Side-chain swaps in a minibinder against hypoxanthine phosphoribosyltransferase

The target was hypoxanthine phosphoribosyltransferase from Parvularcula.

Target sequence: MADGMRTIFTTEDIDRRLGELAGEIIAGLGKQFTMVPILTGGFIFAADLARALTRAGADPEIDFIQLSSYGTGRVSSGEIQLVKDVTAPVEGQTVLLVDDVLDSGKSVSFARDLFTARGAARIMTCVAVDKTSIKGRDVKAEFRLFDMPDNAFLVGYGMDDAGSLRGLPTISALND

Starting binder: SEKPFKELKEKYEKFYRENISLSLAGKRAAWHEFFNKEFAKFMALGDLDALRLFFKTMIPYRKEFFKGQ

Predicted complex (target, then binder):
């Protein structure tokens, strides 16, 4: 392993959980829904999840919303910028939001509120990592690939360090 | 802070009167245009608390506009 980095969830862990998670989502939502990944961090997980859902017998439509916070550090600025909106109306749709990590939940909360106000029939959220140690979150995810009780800085599987390490196949933590 | 929401209320009341009698398809198109126009204005304020309140205000407006449909 590279210095200053430790693997938290291996590719084998991710593959096993993807299969289980696809079943959980279908049990909760049925097979008719639209996946809306939150770019950029959610795209790798969403790609794997879409394939897992297809193997499990669902074939969701896929759209995207791109949100960004101001700043490039390991701490969110708290401001949200809408970089790219969805391409199709969400009115009447069952939407599965997909994101990489749920920490404060500001991006997920924004997207849920926006789509609710536009008339989505149902909105649920799936994240690759739910950081359960964080309190006072605006929203909870209904589905998660993994729980994580500590507050490590995560990289890989879509999660980046200032634009770097997003493509690591594992979910890893950087040492403080 | 209160001025944009007073204006929003007045605009919604006008929108309601002008569009409530449209077909369902017409009402959907009108709401889409109204929502996105006002959303753009509130995004431009650069105030996340105002934007959250905008969503909370618009949700019941939409519910009222489409009541029974």
């Amino acid at each position: 392993m590279a210095d200053g980095m430790r693997t938290i969830f291996t590719t084998e862990d991710i593959d096993r959980r993807l299969g289980e998670l696809a079943g959980e989502i279908i049990a909760g939502l049925g097979k008719q829904f639209t996946m809306v990944p939150i770019l950029t961090g959610g795209f790798i997980f969403a790609a794997d999840l879409a394939r897992a859902l297809t193997r499990a017998g669902a074939d969701p439509e896929i759209d995207f919303i791109q949100l960004s916070s101001y700043g490039t550090g390991r701490v969110s600025s708290g401001e949200i910028q809408l970089v790219k909106d969805v391409t199709a109306p969400v009115e009447g749709q069952t939407v599965l939001l997909v994101d990489d990590v749920l920490d404060s939940g500001k991006s997920v909360s924004f997207a849920r509120d926006l789509f609710t106000a536009r008339g989505a029939a149902r909105i649920m959220t799936c994240v690759a990592v739910d950081k359960t140690s964080i309190k006072g979150r605006d929203v909870k995810a209904e589905f998660r690939l993994f729980d994580m009780p500590d507050n490590a800085f995560l990289v890989g599987y879509g999660m980046d360090d200032a634009g770097s390490l997003r493509g690591l196949p594992t979910i890893s933590a950087l040492n403080d | 802070s209160e001025k944009p929401f007073k204006e929003l209320k007045e605009k919604y009341e006008k929108f309601y009167r002008e569009n409530i009698s449209l077909s369902l398809a017409g009402k959907r198109a009108a709401w889409h245009e109204f929502f996105n126009k006002e959303f753009a204005k509130f995004m431009a304020l650069g105030d996340l608390d105002a934007l959250r309140l905008f969503f909370k205000t618009m949700i019941p407006y939409r519910k009222e506009f489409f009541k029974g449909q």

All structures and effects on binding here came from computation, not measurement.

1. The first mutant was F39→M, in helix 2 of the binder, where the phenylalanine rested against target L82, F110 and L114. Introduced into the binder, the swap left predicted affinity about the same, so the start remained the working design. Methionine kept only L114, while binder R52 gained a salt bridge to target D113 and binder F55 reached target A117, which may have offset the loss.

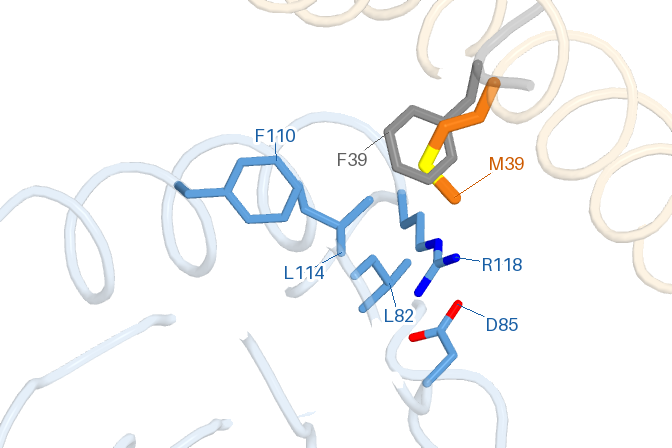
F39→M, with the old side chain in gray, the new one in orange, and target L82, D85, F110, L114 and R118 in blue. The close-ups each come from a single predicted structure, whose polar contacts are dashed; the discussion ignores those that don't recur across predictions.

2. F35→P replaced a helix 2 ring that lay against target L114, A117 and R118. Relative to the working design, modelled binding deteriorated sharply, and no reliable bound structure emerged. Proline removes the aromatic surface and tends to disrupt a helix, and either could have been responsible.

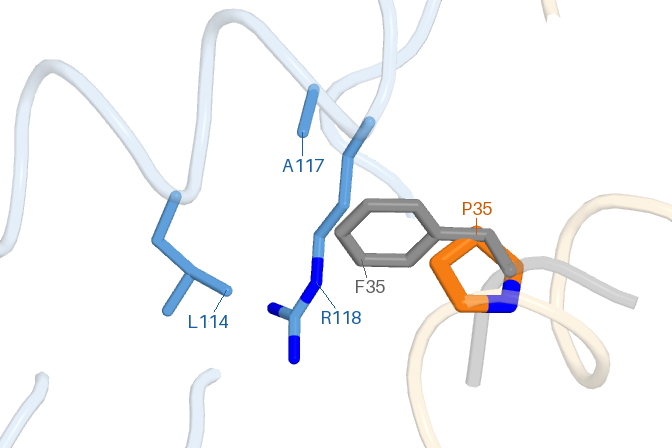
F35→P beside target L114, A117 and R118.

3. F55→R changed a helix 3 residue that contacted target F110, D113 and L114. The mutant showed far poorer predicted binding and could not be placed on the target with confidence. Arginine might in principle have paired with D113, but burying its charge against F110 and L114 probably cost too much.

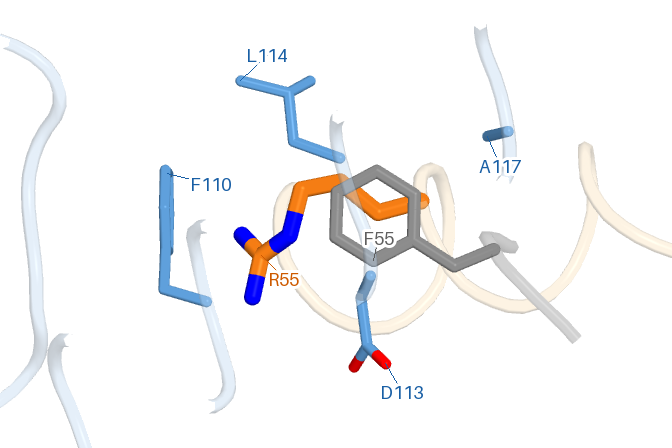
F55→R with target F110, D113, L114 and A117.

4. F39→Y + I59→S altered the ring facing target L82, F110 and L114, along with a helix 3 isoleucine touching target T116 and A117. With both swaps, engagement was expected to be severely impaired. The binding geometry became uncertain. The tyrosine hydroxyl may have fitted badly, or serine may have left too little packing surface, but the two effects could not be separated.

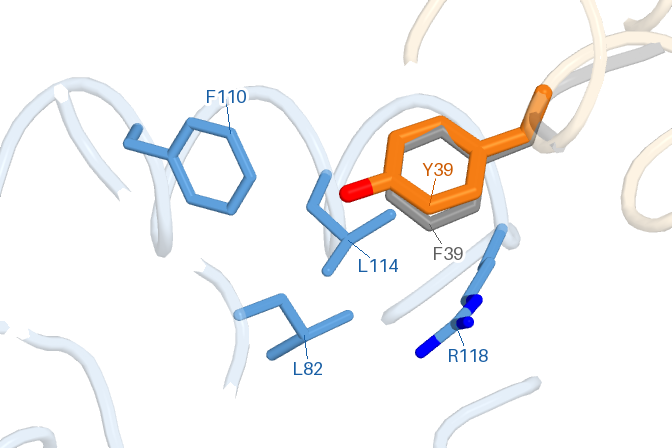
F39→Y, with the mutant overlaid on the earlier design's pose, near target L82, F110, L114 and R118.

5. In R28→N + L51→E, the original helix 2 arginine formed a salt bridge with target E91, and the helix 3 leucine leaned on target F110. Together the swaps gave a badly compromised computed affinity, with no trustworthy model of the complex. Removing a charge pair and setting a carboxylate beside an aromatic ring were both plausible causes.

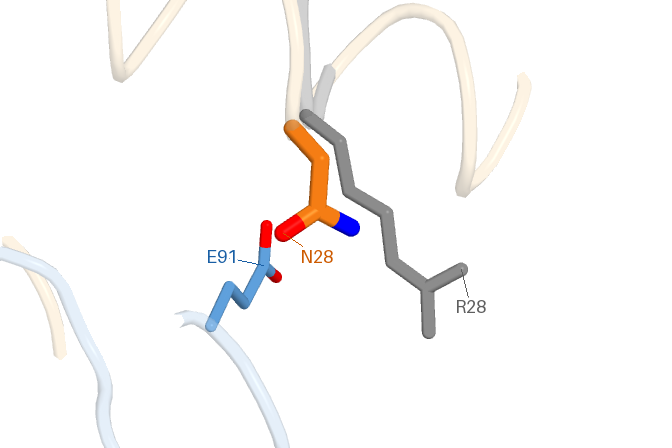
R28→N near target E91, with the mutant superimposed on the earlier design's pose.

6. K11→N + D49→K changed residues in helices 1 and 3, neither in steady contact with the target. Predicted binding improved, and this mutant became the working design. The new side chains made no steady contact either, although binder F55 picked up target A117. The contacts did not really explain the gain or show which swap mattered.

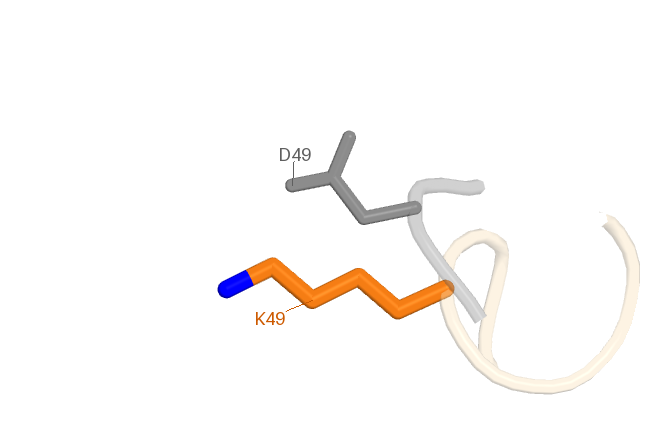
D49→K, with no target residue close enough to be drawn.

7. F35→E put an acid in place of the ring that covered target L114, A117 and R118. This mutant showed much poorer binding in the calculations and had no dependable pose. Glutamate suits a helix far better than proline, so the shared result suggested a need for the large hydrophobic side chain itself, even with the positive R118 nearby.

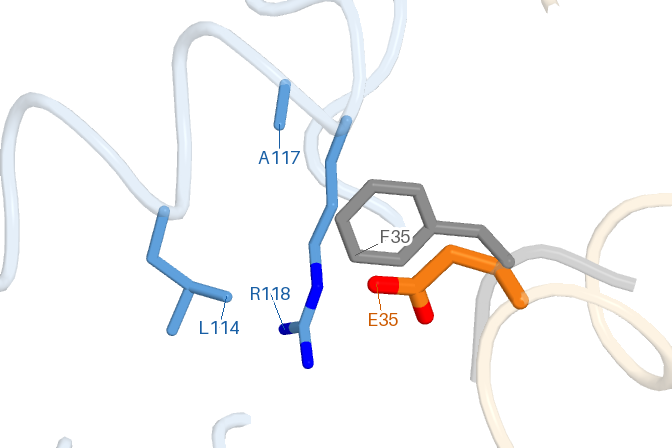
F35→E beside target L114, A117 and R118.

8. R62→V replaced a helix 3 arginine that formed a salt bridge with target E91 and touched target G119. Once the binder took on valine, its predicted engagement was greatly enhanced, and the swap was carried forward. V62 sat against target A117. Binder W31 gained a hydrogen bond to the backbone of that alanine and contact with target R118, and binder H32 hydrogen-bonded to E91. Meanwhile, binder R28 lost its salt bridge to E91, and binder F55 lost A117. The compact side chain probably let helix 2 settle into a better fit, worth more than the lost charge pairs.

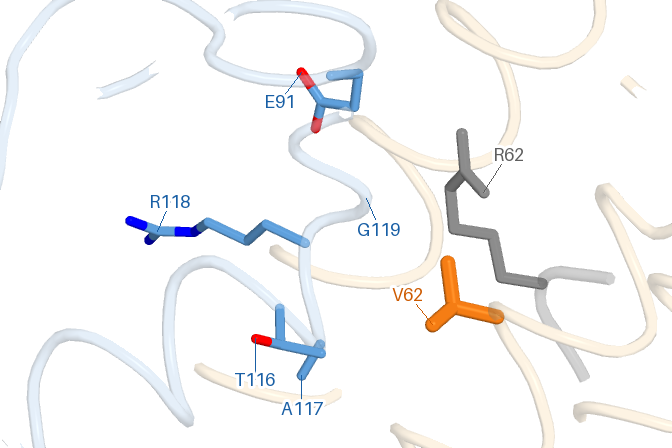
R62→V among target E91, T116, A117, R118 and G119.

9. F55→I exchanged the ring lying on target F110, D113 and L114 for a branched aliphatic group. The swap gave an improved modelled affinity and joined the working design. Isoleucine kept the same partners, while binder L48 reached target Q81, binder K49 reached target E79, and binder R52 hydrogen-bonded to target S109. Binder L51 came away from F110. Taken with the arginine result, this suggested that the site needed hydrophobicity, and that less bulk helped seat helix 3.

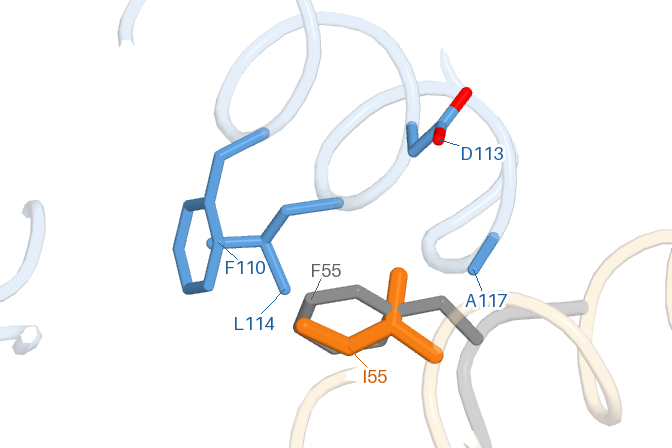
F55→I with target F110, D113, L114 and A117.

10. K49→Y changed the helix 3 lysine that now rested on target E79. Compared with the working design, predicted binding persisted essentially unchanged, and lysine stayed. Tyrosine only grazed E79, so neither that contact nor a positive charge here seemed essential.

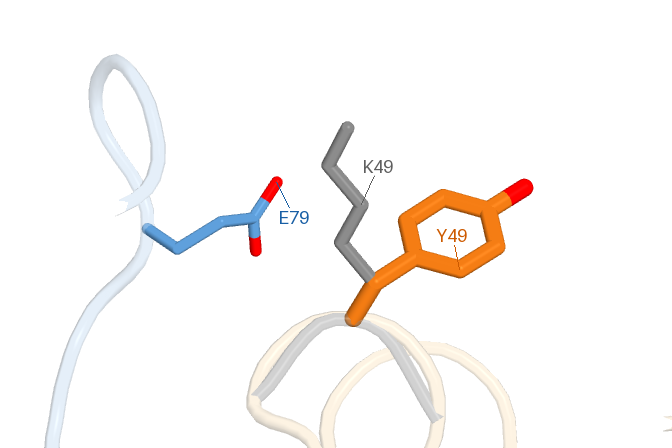
K49→Y next to target E79.

11. L48→P replaced a leucine early in helix 3 that touched target Y70, E79 and Q81. The mutant showed roughly unchanged computed binding and was not kept. Proline retained only Y70. Helices often accept proline near their start, and the lost contacts probably contributed little.

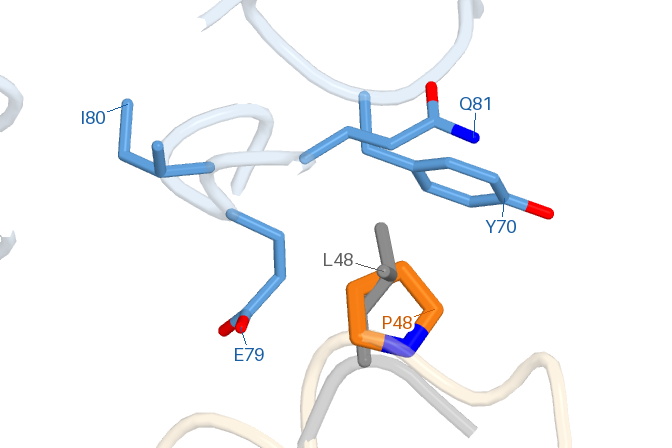
L48→P with target Y70, E79, I80 and Q81.

12. F39→V shortened the helix 2 side chain that by now contacted target L82 and L114. With valine there, engagement was expected to be preserved, and the working design kept phenylalanine. Valine merely brushed target R118. As with methionine, the result implied that the ring at this position was dispensable.

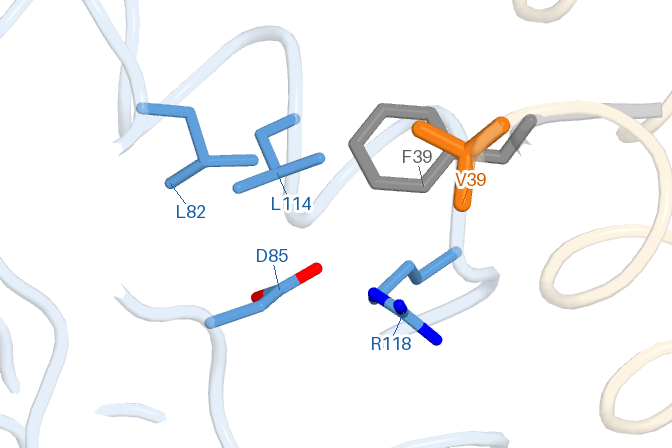
F39→V with target L82, D85, L114 and R118.

13. I59→Q put an amide where isoleucine lay against target D113, T116 and A117. In the binder, it gave a largely conserved predicted affinity and was not adopted. Glutamine still covered T116 and A117, and it hydrogen-bonded to both the side chain and backbone of D113. A polar residue was apparently acceptable here if it was long enough to pack and find a partner.

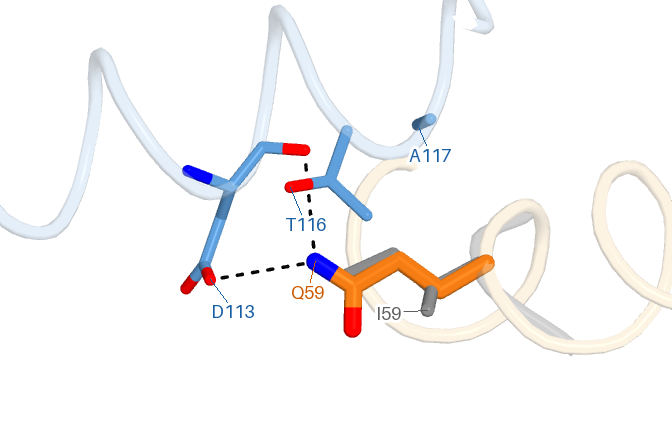
I59→Q beside target D113, T116 and A117.

14. G26→E + R52→H changed a helix 2 glycine with no steady target contact and a helix 3 arginine that hydrogen-bonded to target S109, lay on F110 and formed a salt bridge with D113. Against the working design, modelled binding held about level, and neither swap was retained. E26 found no lasting partner. Histidine kept F110, touched target E79 and I80, and hydrogen-bonded to the I80 backbone, perhaps making up for the lost arginine interactions.

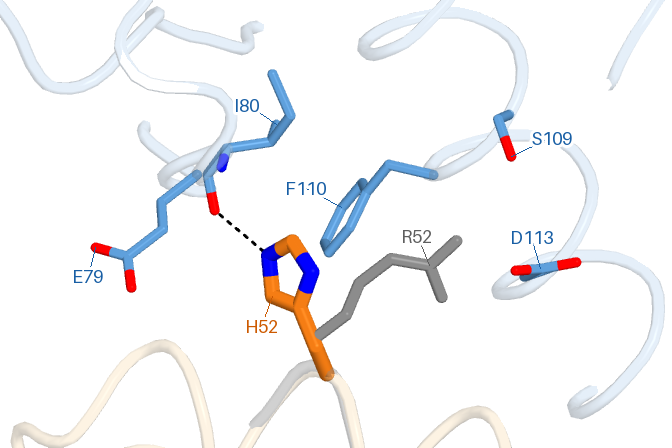
R52→H among target E79, I80, S109, F110 and D113.

15. K63→Q neutralized a helix 3 lysine that only skimmed target T116. The mutant showed much the same predicted binding, so the working design stood. Glutamine had no steady contact, consistent with a position on the fringe of the interface.

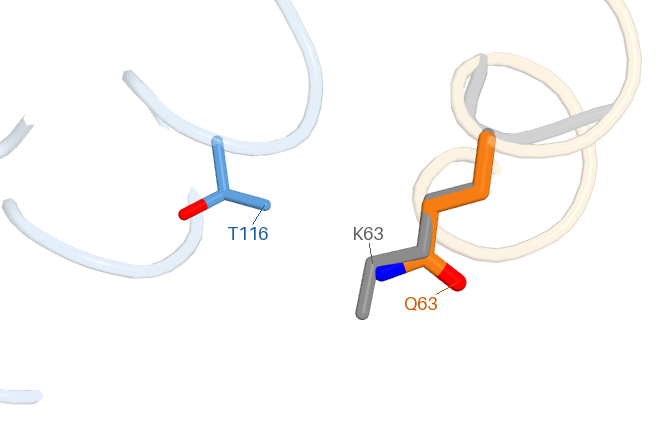
K63→Q near target T116.

16. R28→N + W31→L altered helix 2, where the arginine touched target E91 and G92, and the tryptophan lay on target R118 and hydrogen-bonded to the A117 backbone. With this pair, engagement was predicted to be impaired, and the mutant was set aside. N28 kept only E91, L31 made glancing contact with target E91, A117, R118 and G119, and binder N36 lost its hydrogen bond to R118. Leucine lacks the broad face and NH donor of tryptophan, a plausible cause, although R28→N could also have contributed.

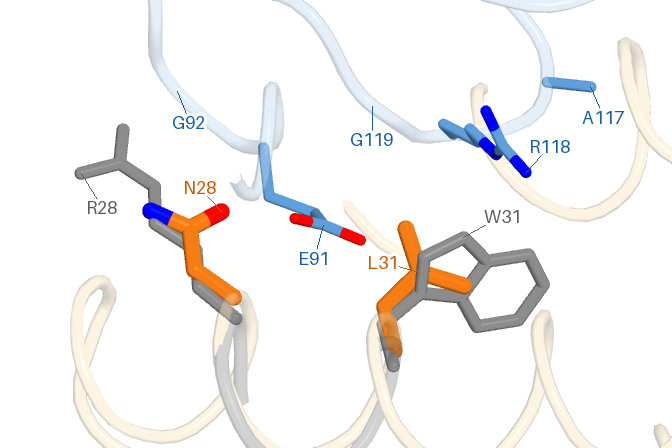
R28→N + W31→L with target E91, G92, A117, R118 and G119.

17. K6→E + H32→R changed a helix 1 lysine without steady target contact and a helix 2 histidine that touched target P89 and hydrogen-bonded to E91. Introduced together, the swaps left computed affinity about where it was and were not carried forward. E6 made no steady contact, while arginine kept both partners and formed a salt bridge with E91. That may have balanced losing the hydrogen bond from binder N36 to target R118 and the contact between binder L48 and target Y70.

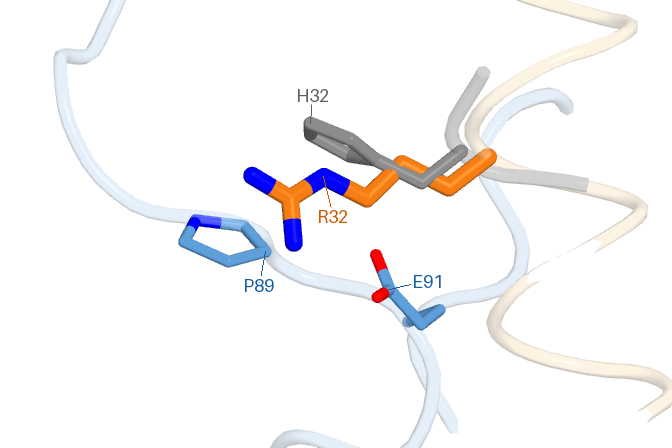
H32→R beside target P89 and E91.

The best design overall was mutant 9, which carried K11→N + D49→K + F55→I + R62→V. It was predicted to bind far better than the start, and its interface was modelled with confidence.

Final binder: SEKPFKELKENYEKFYRENISLSLAGKRAAWHEFFNKEFAKFMALGDLKALRLFIKTMIPYVKEFFKGQ

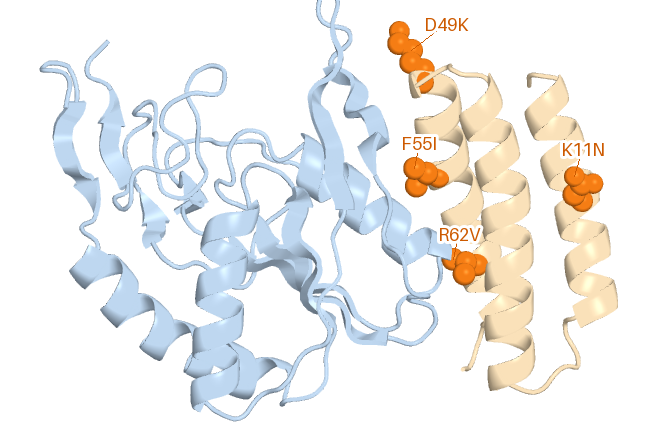
The whole final complex, with the target in pale blue, the binder in pale orange, and side chains that differ from the start as orange spheres.

For this target, the predictions favored hydrophobic coverage of the helix bearing F110, L114 and A117. On the binder, that meant phenylalanine at 35, isoleucine over phenylalanine at 55, and a compact valine at 62, even at the price of salt bridges to target E91. They also favored keeping binder R28 and W31, the latter bonded to the target backbone, although neither was changed alone.

Around that core, the models accepted more variety. Binder position 32 could meet target E91 with histidine or arginine, 52 could use arginine or histidine to hydrogen-bond with different partners, and 59 could pack with isoleucine or glutamine. Position 39 accepted smaller hydrophobic residues, and 48, 49 and 63 tolerated the swaps tried there.

The predictions argued most clearly against proline or glutamate at binder position 35 and arginine at 55. F39→Y + I59→S and R28→N + L51→E were strongly disfavored as pairs. Overall, they favored keeping the center nonpolar and leaving charges to the rim, even where an opposite charge on the target lay close by.